The starting design is a nanobody (VHH) modelled against a CZB domain-containing protein from Campylobacterales.

Target sequence: MSLAKLDHIIWKVNTYLSVIEGKEVFNFVDYHNCRLGKWYYEGDGKRGFSKVLSYKDLETPHSDVHNATKLIFDVLKSSPEDIKEIEKHLIAMEESSKKVFEVLDKILQEKDETLN

Starting nanobody: QVKLEESGGGSVQTGGSLRLTCAASGRTSSIKVVGWFRQAPGKEREFVSGILWSGDVAGYADSVKGRFTISRDNAKNTVDLQMNSLKPEDTAIYYCAALVLNSGRRISSVYNYWGQGTQVTVSS

Predicted structure:
Amino acid sequence: MSLAKLDHIIWKVNTYLSVIEGKEVFNFVDYHNCRLGKWYYEGDGKRGFSKVLSYKDLETPHSDVHNATKLIFDVLKSSPEDIKEIEKHLIAMEESSKKVFEVLDKILQEKDETLN
Amino acid sequence: QVKLEESGGGSVQTGGSLRLTCAASGRTSSIKVVGWFRQAPGKEREFVSGILWSGDVAGYADSVKGRFTISRDNAKNTVDLQMNSLKPEDTAIYYCAALVLNSGRRISSVYNYWGQGTQVTVSS
Repeated sequence: MSLAKLDHIIWKVNTYLSVIEGKEVFNFVDYHNCRLGKWYYEGDGKRGFSKVLSYKDLETPHSDVHNATKLIFDVLKSSPEDIKEIEKHLIAMEESSKKVFEVLDKILQEKDETLN
Repeated sequence: QVKLEESGGGSVQTGGSLRLTCAASGRTSSIKVVGWFRQAPGKEREFVSGILWSGDVAGYADSVKGRFTISRDNAKNTVDLQMNSLKPEDTAIYYCAALVLNSGRRISSVYNYWGQGTQVTVSS
């Protein structure tokens, strides 16, 4: 769980740095293939947490974070002067990221309650 | 507004170390991220490393992973880049830059702020 939260935060850092540079600073990875996505679909998340009530609520906000980054990269390539469009997608990324953390916290709480 | 000033550049031999400091002043509470970027003569500017303003989470370019460490001192409003095992290829002007995102109730805005740069020279 802590590594999944860390990788999600690193994703945001990389998005912010790409905006500063004016171009993508690392290769885009869709939400299935980042470490949080691998944890969710293939890894310890699926094995350890898939029966927790809130577990399935992670997918949408997680994909929305990645989609916001993809849209930012599209704007940087085609219309880098369109600062308002970049702002729009950064705000969407932040809102979805907040939901990712809220859902991850609920998943942990529900797992603890099940074990106790 | 945010103002950034770099310091700590200089000349060292291959294998040496330098520590760069980026000092931020002004409305620093709105900073989301600080990054280090570098530009060698005749080359495009490239990303080196960056760190969240609020914490320890950092990213690195592949060319510097394991050799450079970025860190933030919250009390001093500084971001440091510790550069170890320096190579001639690391010779460049190093710039710090900050992204400010004001996602308030009323107005959203994005600003990039850049320092003036500090020279790092690594001799063989």

All structures and effects described here come from computation, and none has been tested by experiment. Nanobody residues are numbered sequentially along the chain.

The nanobody lies across two helical stretches of the target. CDR1 and CDR2 meet the first, from target L6 to L17, while CDR3 spans from target Y16, V19 and I20 to E87, L90 and I91 on the second. Framework residues F37, F47 and W114 add packing, and E44 and R45 form salt bridges with target K23 and E21. Each variant is compared with the reference, the best design so far, and edits always refer to the nanobody.

In CDR2, V57 packs against target L6, I9 and I10. What does V57K do?

Result: Predicted affinity is much lower, and no reliable binding pose emerges. A long, charged lysine is probably a poor match for this nonpolar patch.

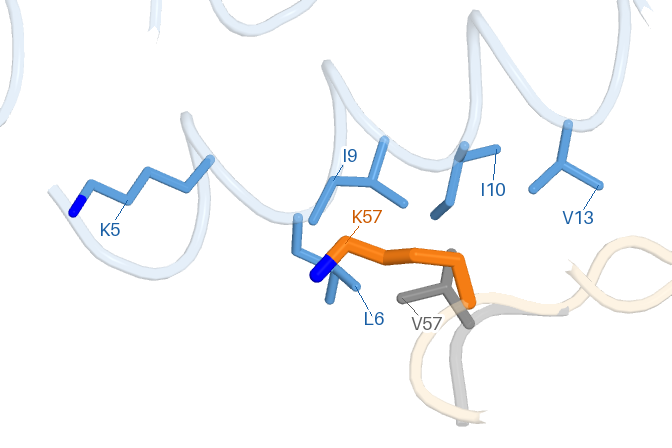
V57K overlaid on the reference pose near target L6, I9 and I10, with the old side chain gray, the new one orange and target residues blue. The close-ups each come from a single predicted structure, whose polar contacts are dashed; the description keeps to bonds found in a majority of the models.

S108 in CDR3 rests on target I91. How does S108D fare?

Result: It ranks worse, and its placement is uncertain. Aspartate may be repelled by nearby target E87.

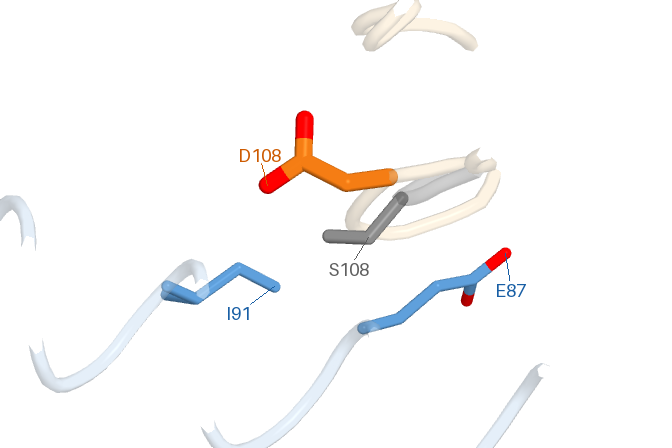
S108D with target E87 and I91.

L52 in CDR2 lies against target V13 and Y16. What follows from L52V?

Result: The edit is predicted to destabilize the complex, leaving no trustworthy pose. Valine is also hydrophobic, but it may be too short to reach as leucine does.

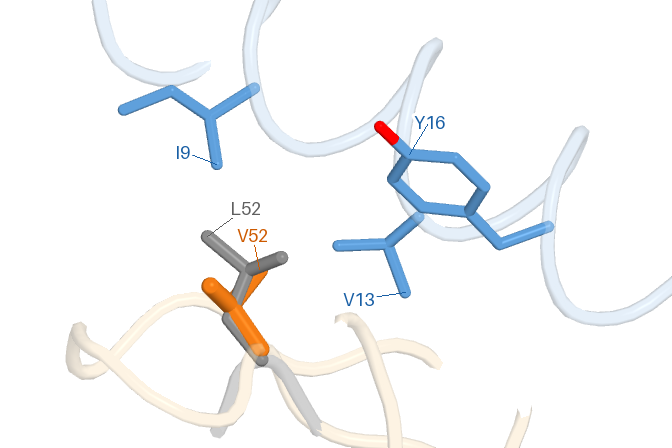
L52V with target I9, V13 and Y16.

V110 in CDR3 packs on target E87 and L90 and has a backbone hydrogen bond to E87. What is the effect of V110N?

Result: This variant ranks far worse and cannot be placed with confidence. Asparagine can still offer a backbone bond, so the likelier problem is a polar amide against L90.

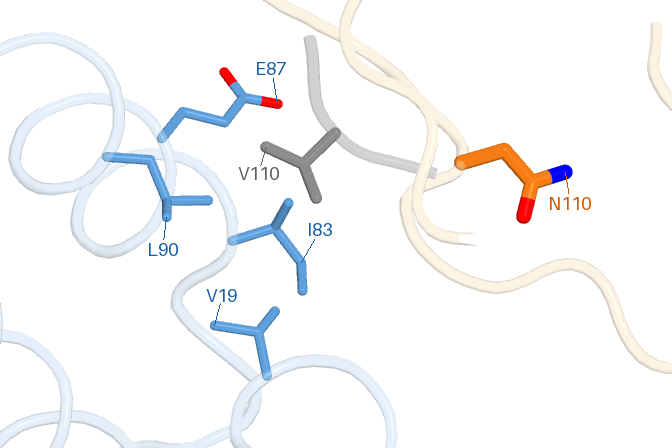
V110N overlaid on the reference pose near target E87 and L90.

V33 in CDR1 contacts target Y16 and L17. What happens with V33G?

Result: Predicted affinity is far lower, and the pose is in doubt. Removing the side chain probably leaves a gap and may loosen the loop.

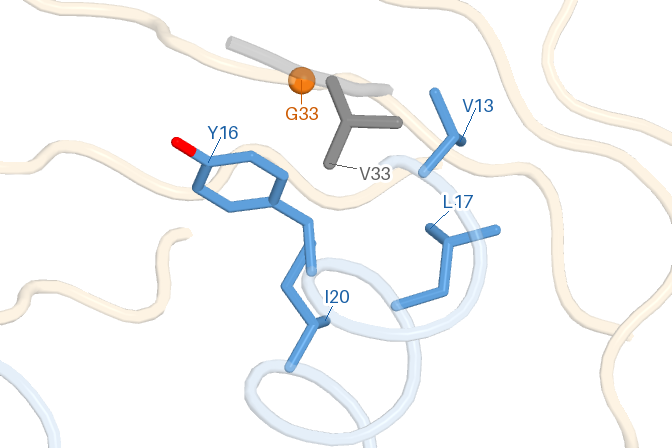
V33G with target V13, Y16, L17 and I20.

G35 in CDR1 grazes target L17, while A98 and S103 in CDR3 graze I20 and I91, respectively. How does G35Y/A98Y/S103V compare?

Result: It ranks much worse, with no dependable pose. The tyrosines may crowd the interface, though no single edit can be blamed.

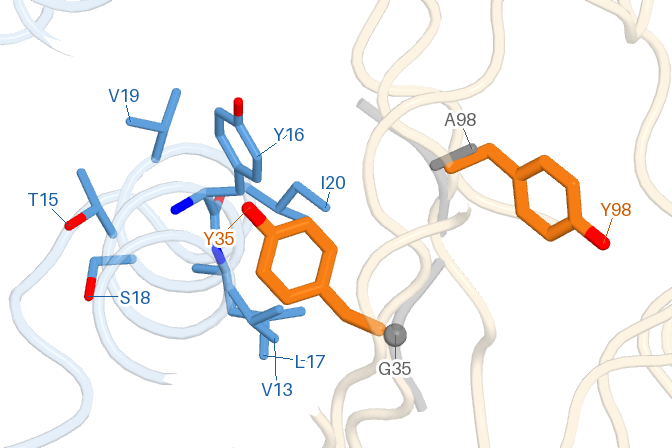
G35Y and A98Y overlaid on the reference pose near target Y16, L17 and I20.

What does S108Y do to the CDR3 serine that sits on target I91?

Result: Predicted affinity is about the same, so the reference stays. Tyrosine also packs on I91, suggesting room for a large side chain but little reward for the ring.

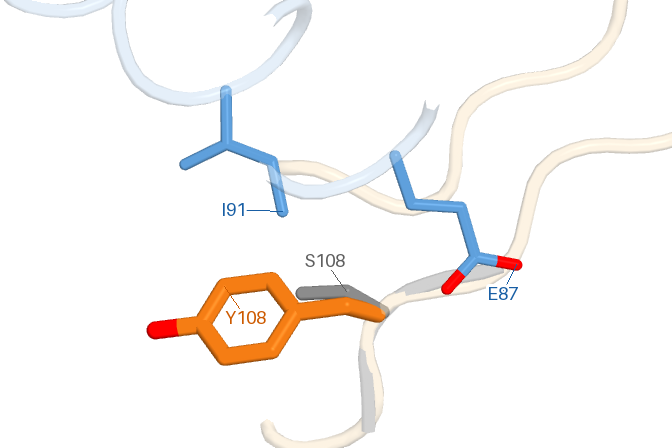
S108Y with target E87 and I91.

V57 covers target L6, I9 and I10, L99 in CDR3 covers Y16, V19 and I20, and S108 meets I91. What comes of V57I/L99R/S108N?

Result: The set is predicted to destabilize the complex severely, and no clear pose is found. Arginine's charge amid nonpolar side chains is a plausible cause, but it is not tested alone.

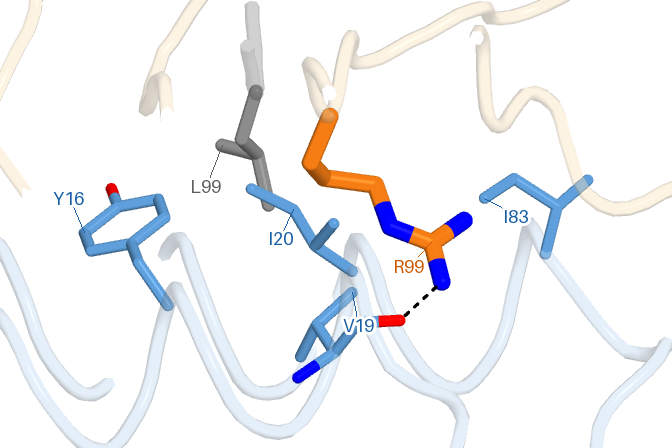
L99R with target Y16, V19, I20 and I83.

How does V57G fare, removing the side chain that meets target L6, I9 and I10?

Result: The ranking is essentially unchanged, and valine is kept. Glycine only brushes target I9 and V13. Valine's packing thus seems dispensable, and lysine probably did harm through its own charge or bulk.

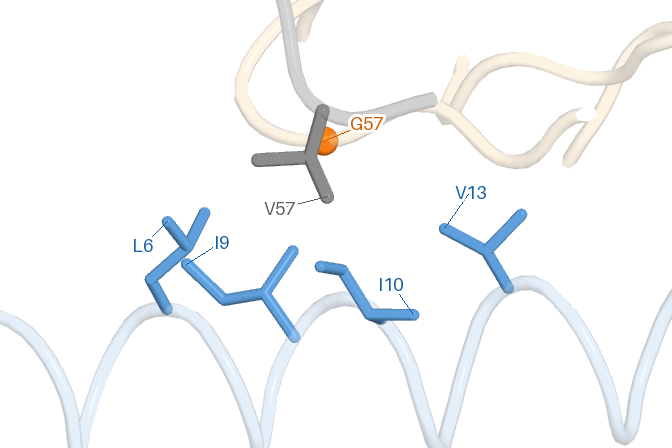
V57G with target L6, I9, I10 and V13.

V34 in CDR1 lightly touches target L17, L52 meets V13 and Y16, and S108 meets I91. What does V34H/L52M/S108L do?

Result: Predicted affinity is much lower, with no settled pose. Histidine might disturb CDR1, or methionine might fit less well than leucine, but the effects cannot be separated.

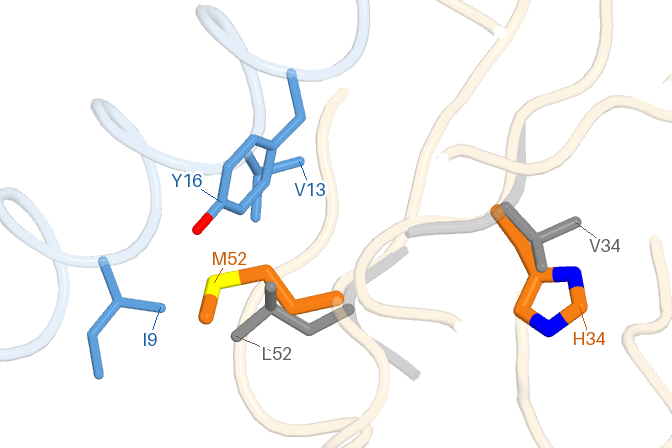
L52M and V34H overlaid on the reference pose near target I9, V13 and Y16.

G35 makes only glancing contact with target L17. What about G35D?

Result: It ranks far worse, and the model cannot place it reliably. A carboxylate here probably lacks both space and a partner near target L17 and I20.

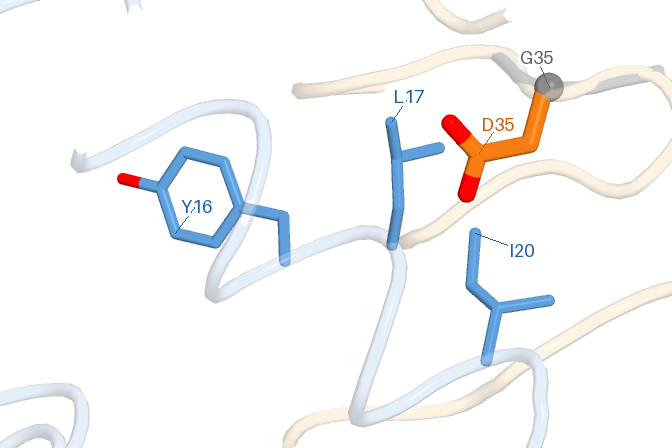
G35D overlaid on the reference pose near target Y16, L17 and I20.

V110 lies on target E87 and L90, its backbone bonded to E87. How does V110L compare?

Result: Predicted affinity is higher, and this variant becomes the reference. Leucine packs on target I83 and I86 as well as E87 and L90, though the backbone bond at this position is no longer seen. Nearby, nanobody S103 takes over from S108 on target I91, and S108 gains hydrogen bonds to E87 and, through the backbone, K84. Together with V110N, this suggests a hydrophobic site that valine only partly fills.

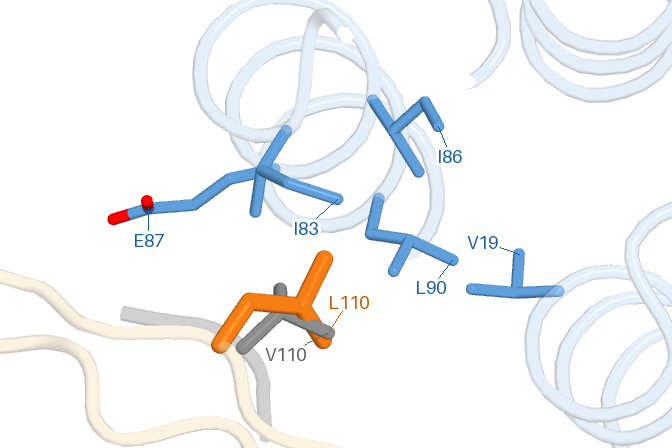
V110L with target I83, I86, E87 and L90.

L99 sits on target Y16, V19 and I20. What is the effect of L99Y?

Result: A large destabilization of the complex is predicted, and the pose becomes unreliable. The rigid ring and its hydroxyl may not fit the space leucine occupies.

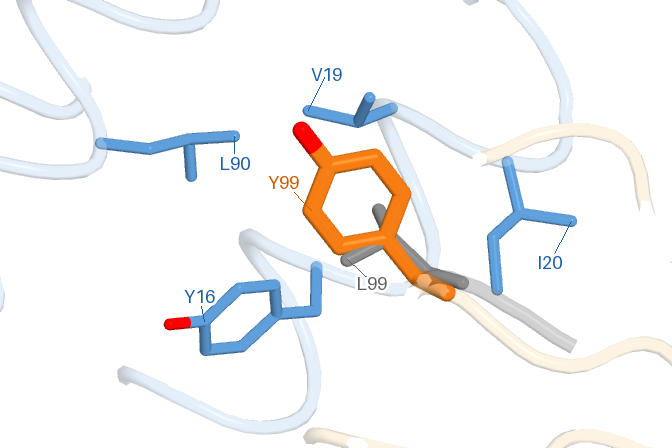
L99Y with target Y16, V19, I20 and L90.

In the current reference, L52 packs on target V13. What happens with L52Y?

Result: It ranks much worse and yields no convincing pose. Since the smaller valine also ranks worse, this site appears to select for leucine's size and shape.

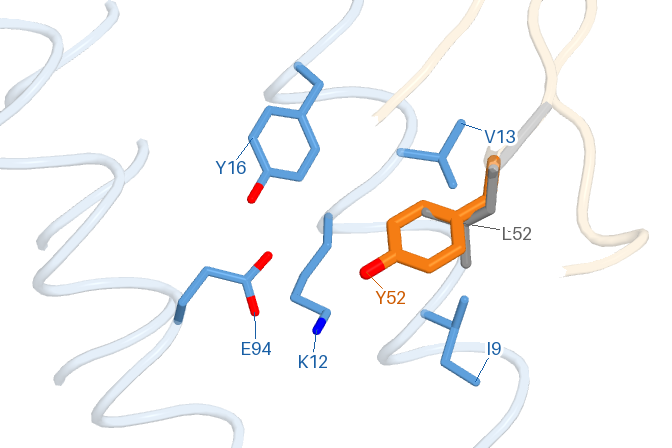
L52Y with target I9, K12, V13 and Y16.

G50 in CDR2 scarcely reaches target V13 and L17. What does G50F do?

Result: The edit is predicted to stabilize the complex and joins V110L in the reference. Phenylalanine packs on both V13 and L17, probably filling space that glycine leaves empty. This appears to outweigh the loss of contacts between nanobody F47 and target V25, and nanobody V57 and target I10.

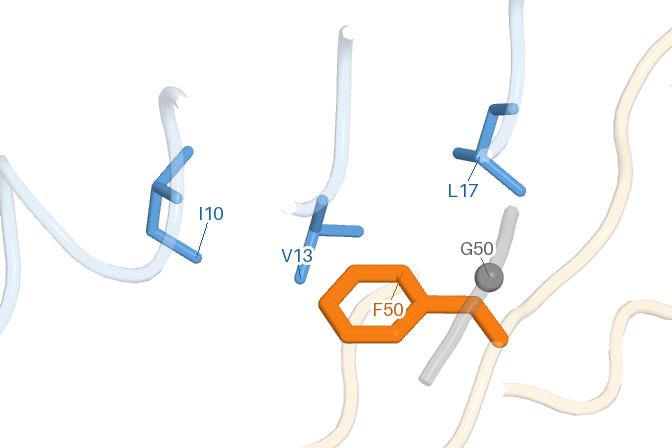
G50F with target I10, V13 and L17.

L99 now touches target L90 as well as Y16, V19 and I20. How does L99Y fare in this setting?

Result: Predicted affinity is again far lower, with no credible pose. The same outcome in two backgrounds supports the idea that tyrosine fits this site poorly.

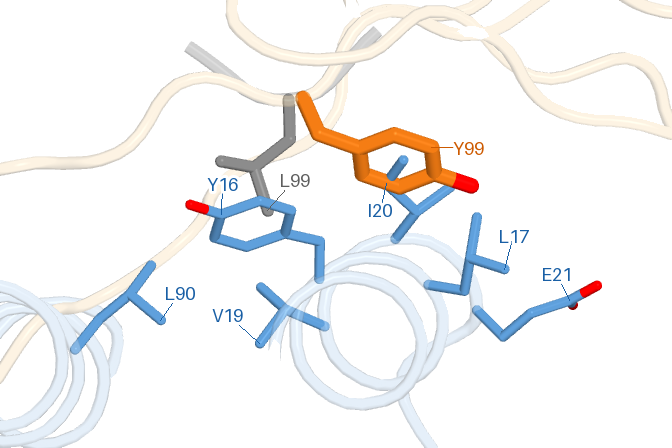
L99Y overlaid on the reference pose near target Y16, V19, I20 and L90.

In CDR3, S108 hydrogen-bonds to target K84 and E87, S109 has a backbone bond to E87, and N112 packs on V19 and bonds to its backbone. What follows from S108R/S109R/N112I?

Result: The variant ranks better, and all three edits are carried forward. R108 gives up serine's bonds and packs on target I83. R109 keeps the backbone bond and packs on E87 and I91, while I112 trades its hydrogen bond for packing on V19 and I20. Broader nonpolar contact and positive charge near E87 may both help, although no edit can be credited individually.

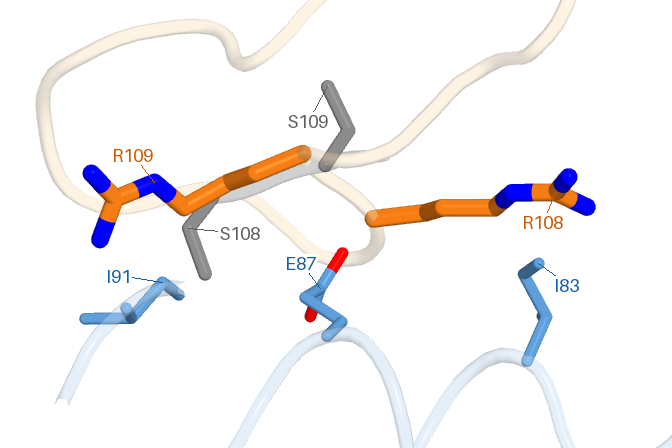
S108R and S109R near target I83, E87 and I91, with the previous nanobody overlaid on the new pose.

K32 in CDR1 leans on target Y16, R108 on I83, and R109 on E87 and I91. What does K32P/R108E/R109S do?

Result: It is predicted to destabilize the complex strongly, and no firm pose remains. Glutamate near target E87 may be unfavorable, echoing S108D, but lost arginine packing or a proline distorting CDR1 could also be responsible.

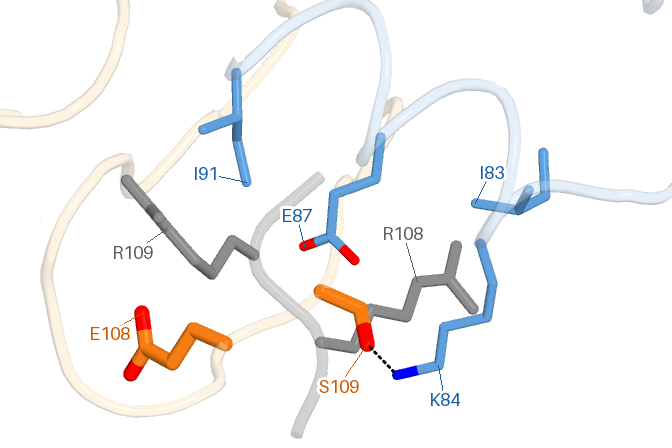
R108E and R109S with target I83, K84, E87 and I91.

The best design overall is G50F/S108R/S109R/V110L/N112I, which ranks far better than the start and has a confidently predicted interface.

Final nanobody: QVKLEESGGGSVQTGGSLRLTCAASGRTSSIKVVGWFRQAPGKEREFVSFILWSGDVAGYADSVKGRFTISRDNAKNTVDLQMNSLKPEDTAIYYCAALVLNSGRRIRRLYIYWGQGTQVTVSS

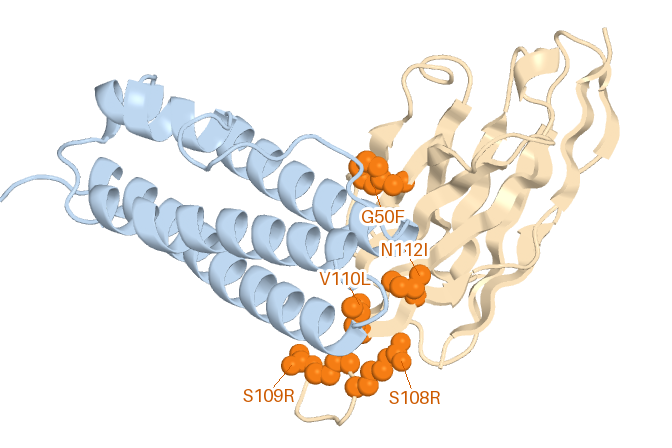
The final complex, with the target pale blue, the nanobody pale orange and the side chains that differ from the start as orange spheres.

Against this target, the predictions favor well-fitted hydrophobic side chains across both helical stretches. On the first, target V13, Y16, L17, V19 and I20 are best covered by valine at nanobody position 33, phenylalanine at 50 and leucines at 52 and 99, supported by framework aromatics. On the second, leucine at 110 suits target I86 and L90, while CDR3 makes backbone hydrogen bonds to K84 and E87. Arginines at 108 and 109 with isoleucine at 112 are favored as a set.

Position 57 tolerates glycine and position 108 tolerates tyrosine, without gain. The predictions argue against lysine at 57, aspartate at 35 or 108, asparagine at 110, trimming 33 or 52, and tyrosine at 52 or 99. Added bulk is favored where there seems to be nonpolar space to fill, as at 50 and 110, and disfavored at 52 and 99, where leucine already appears to fit.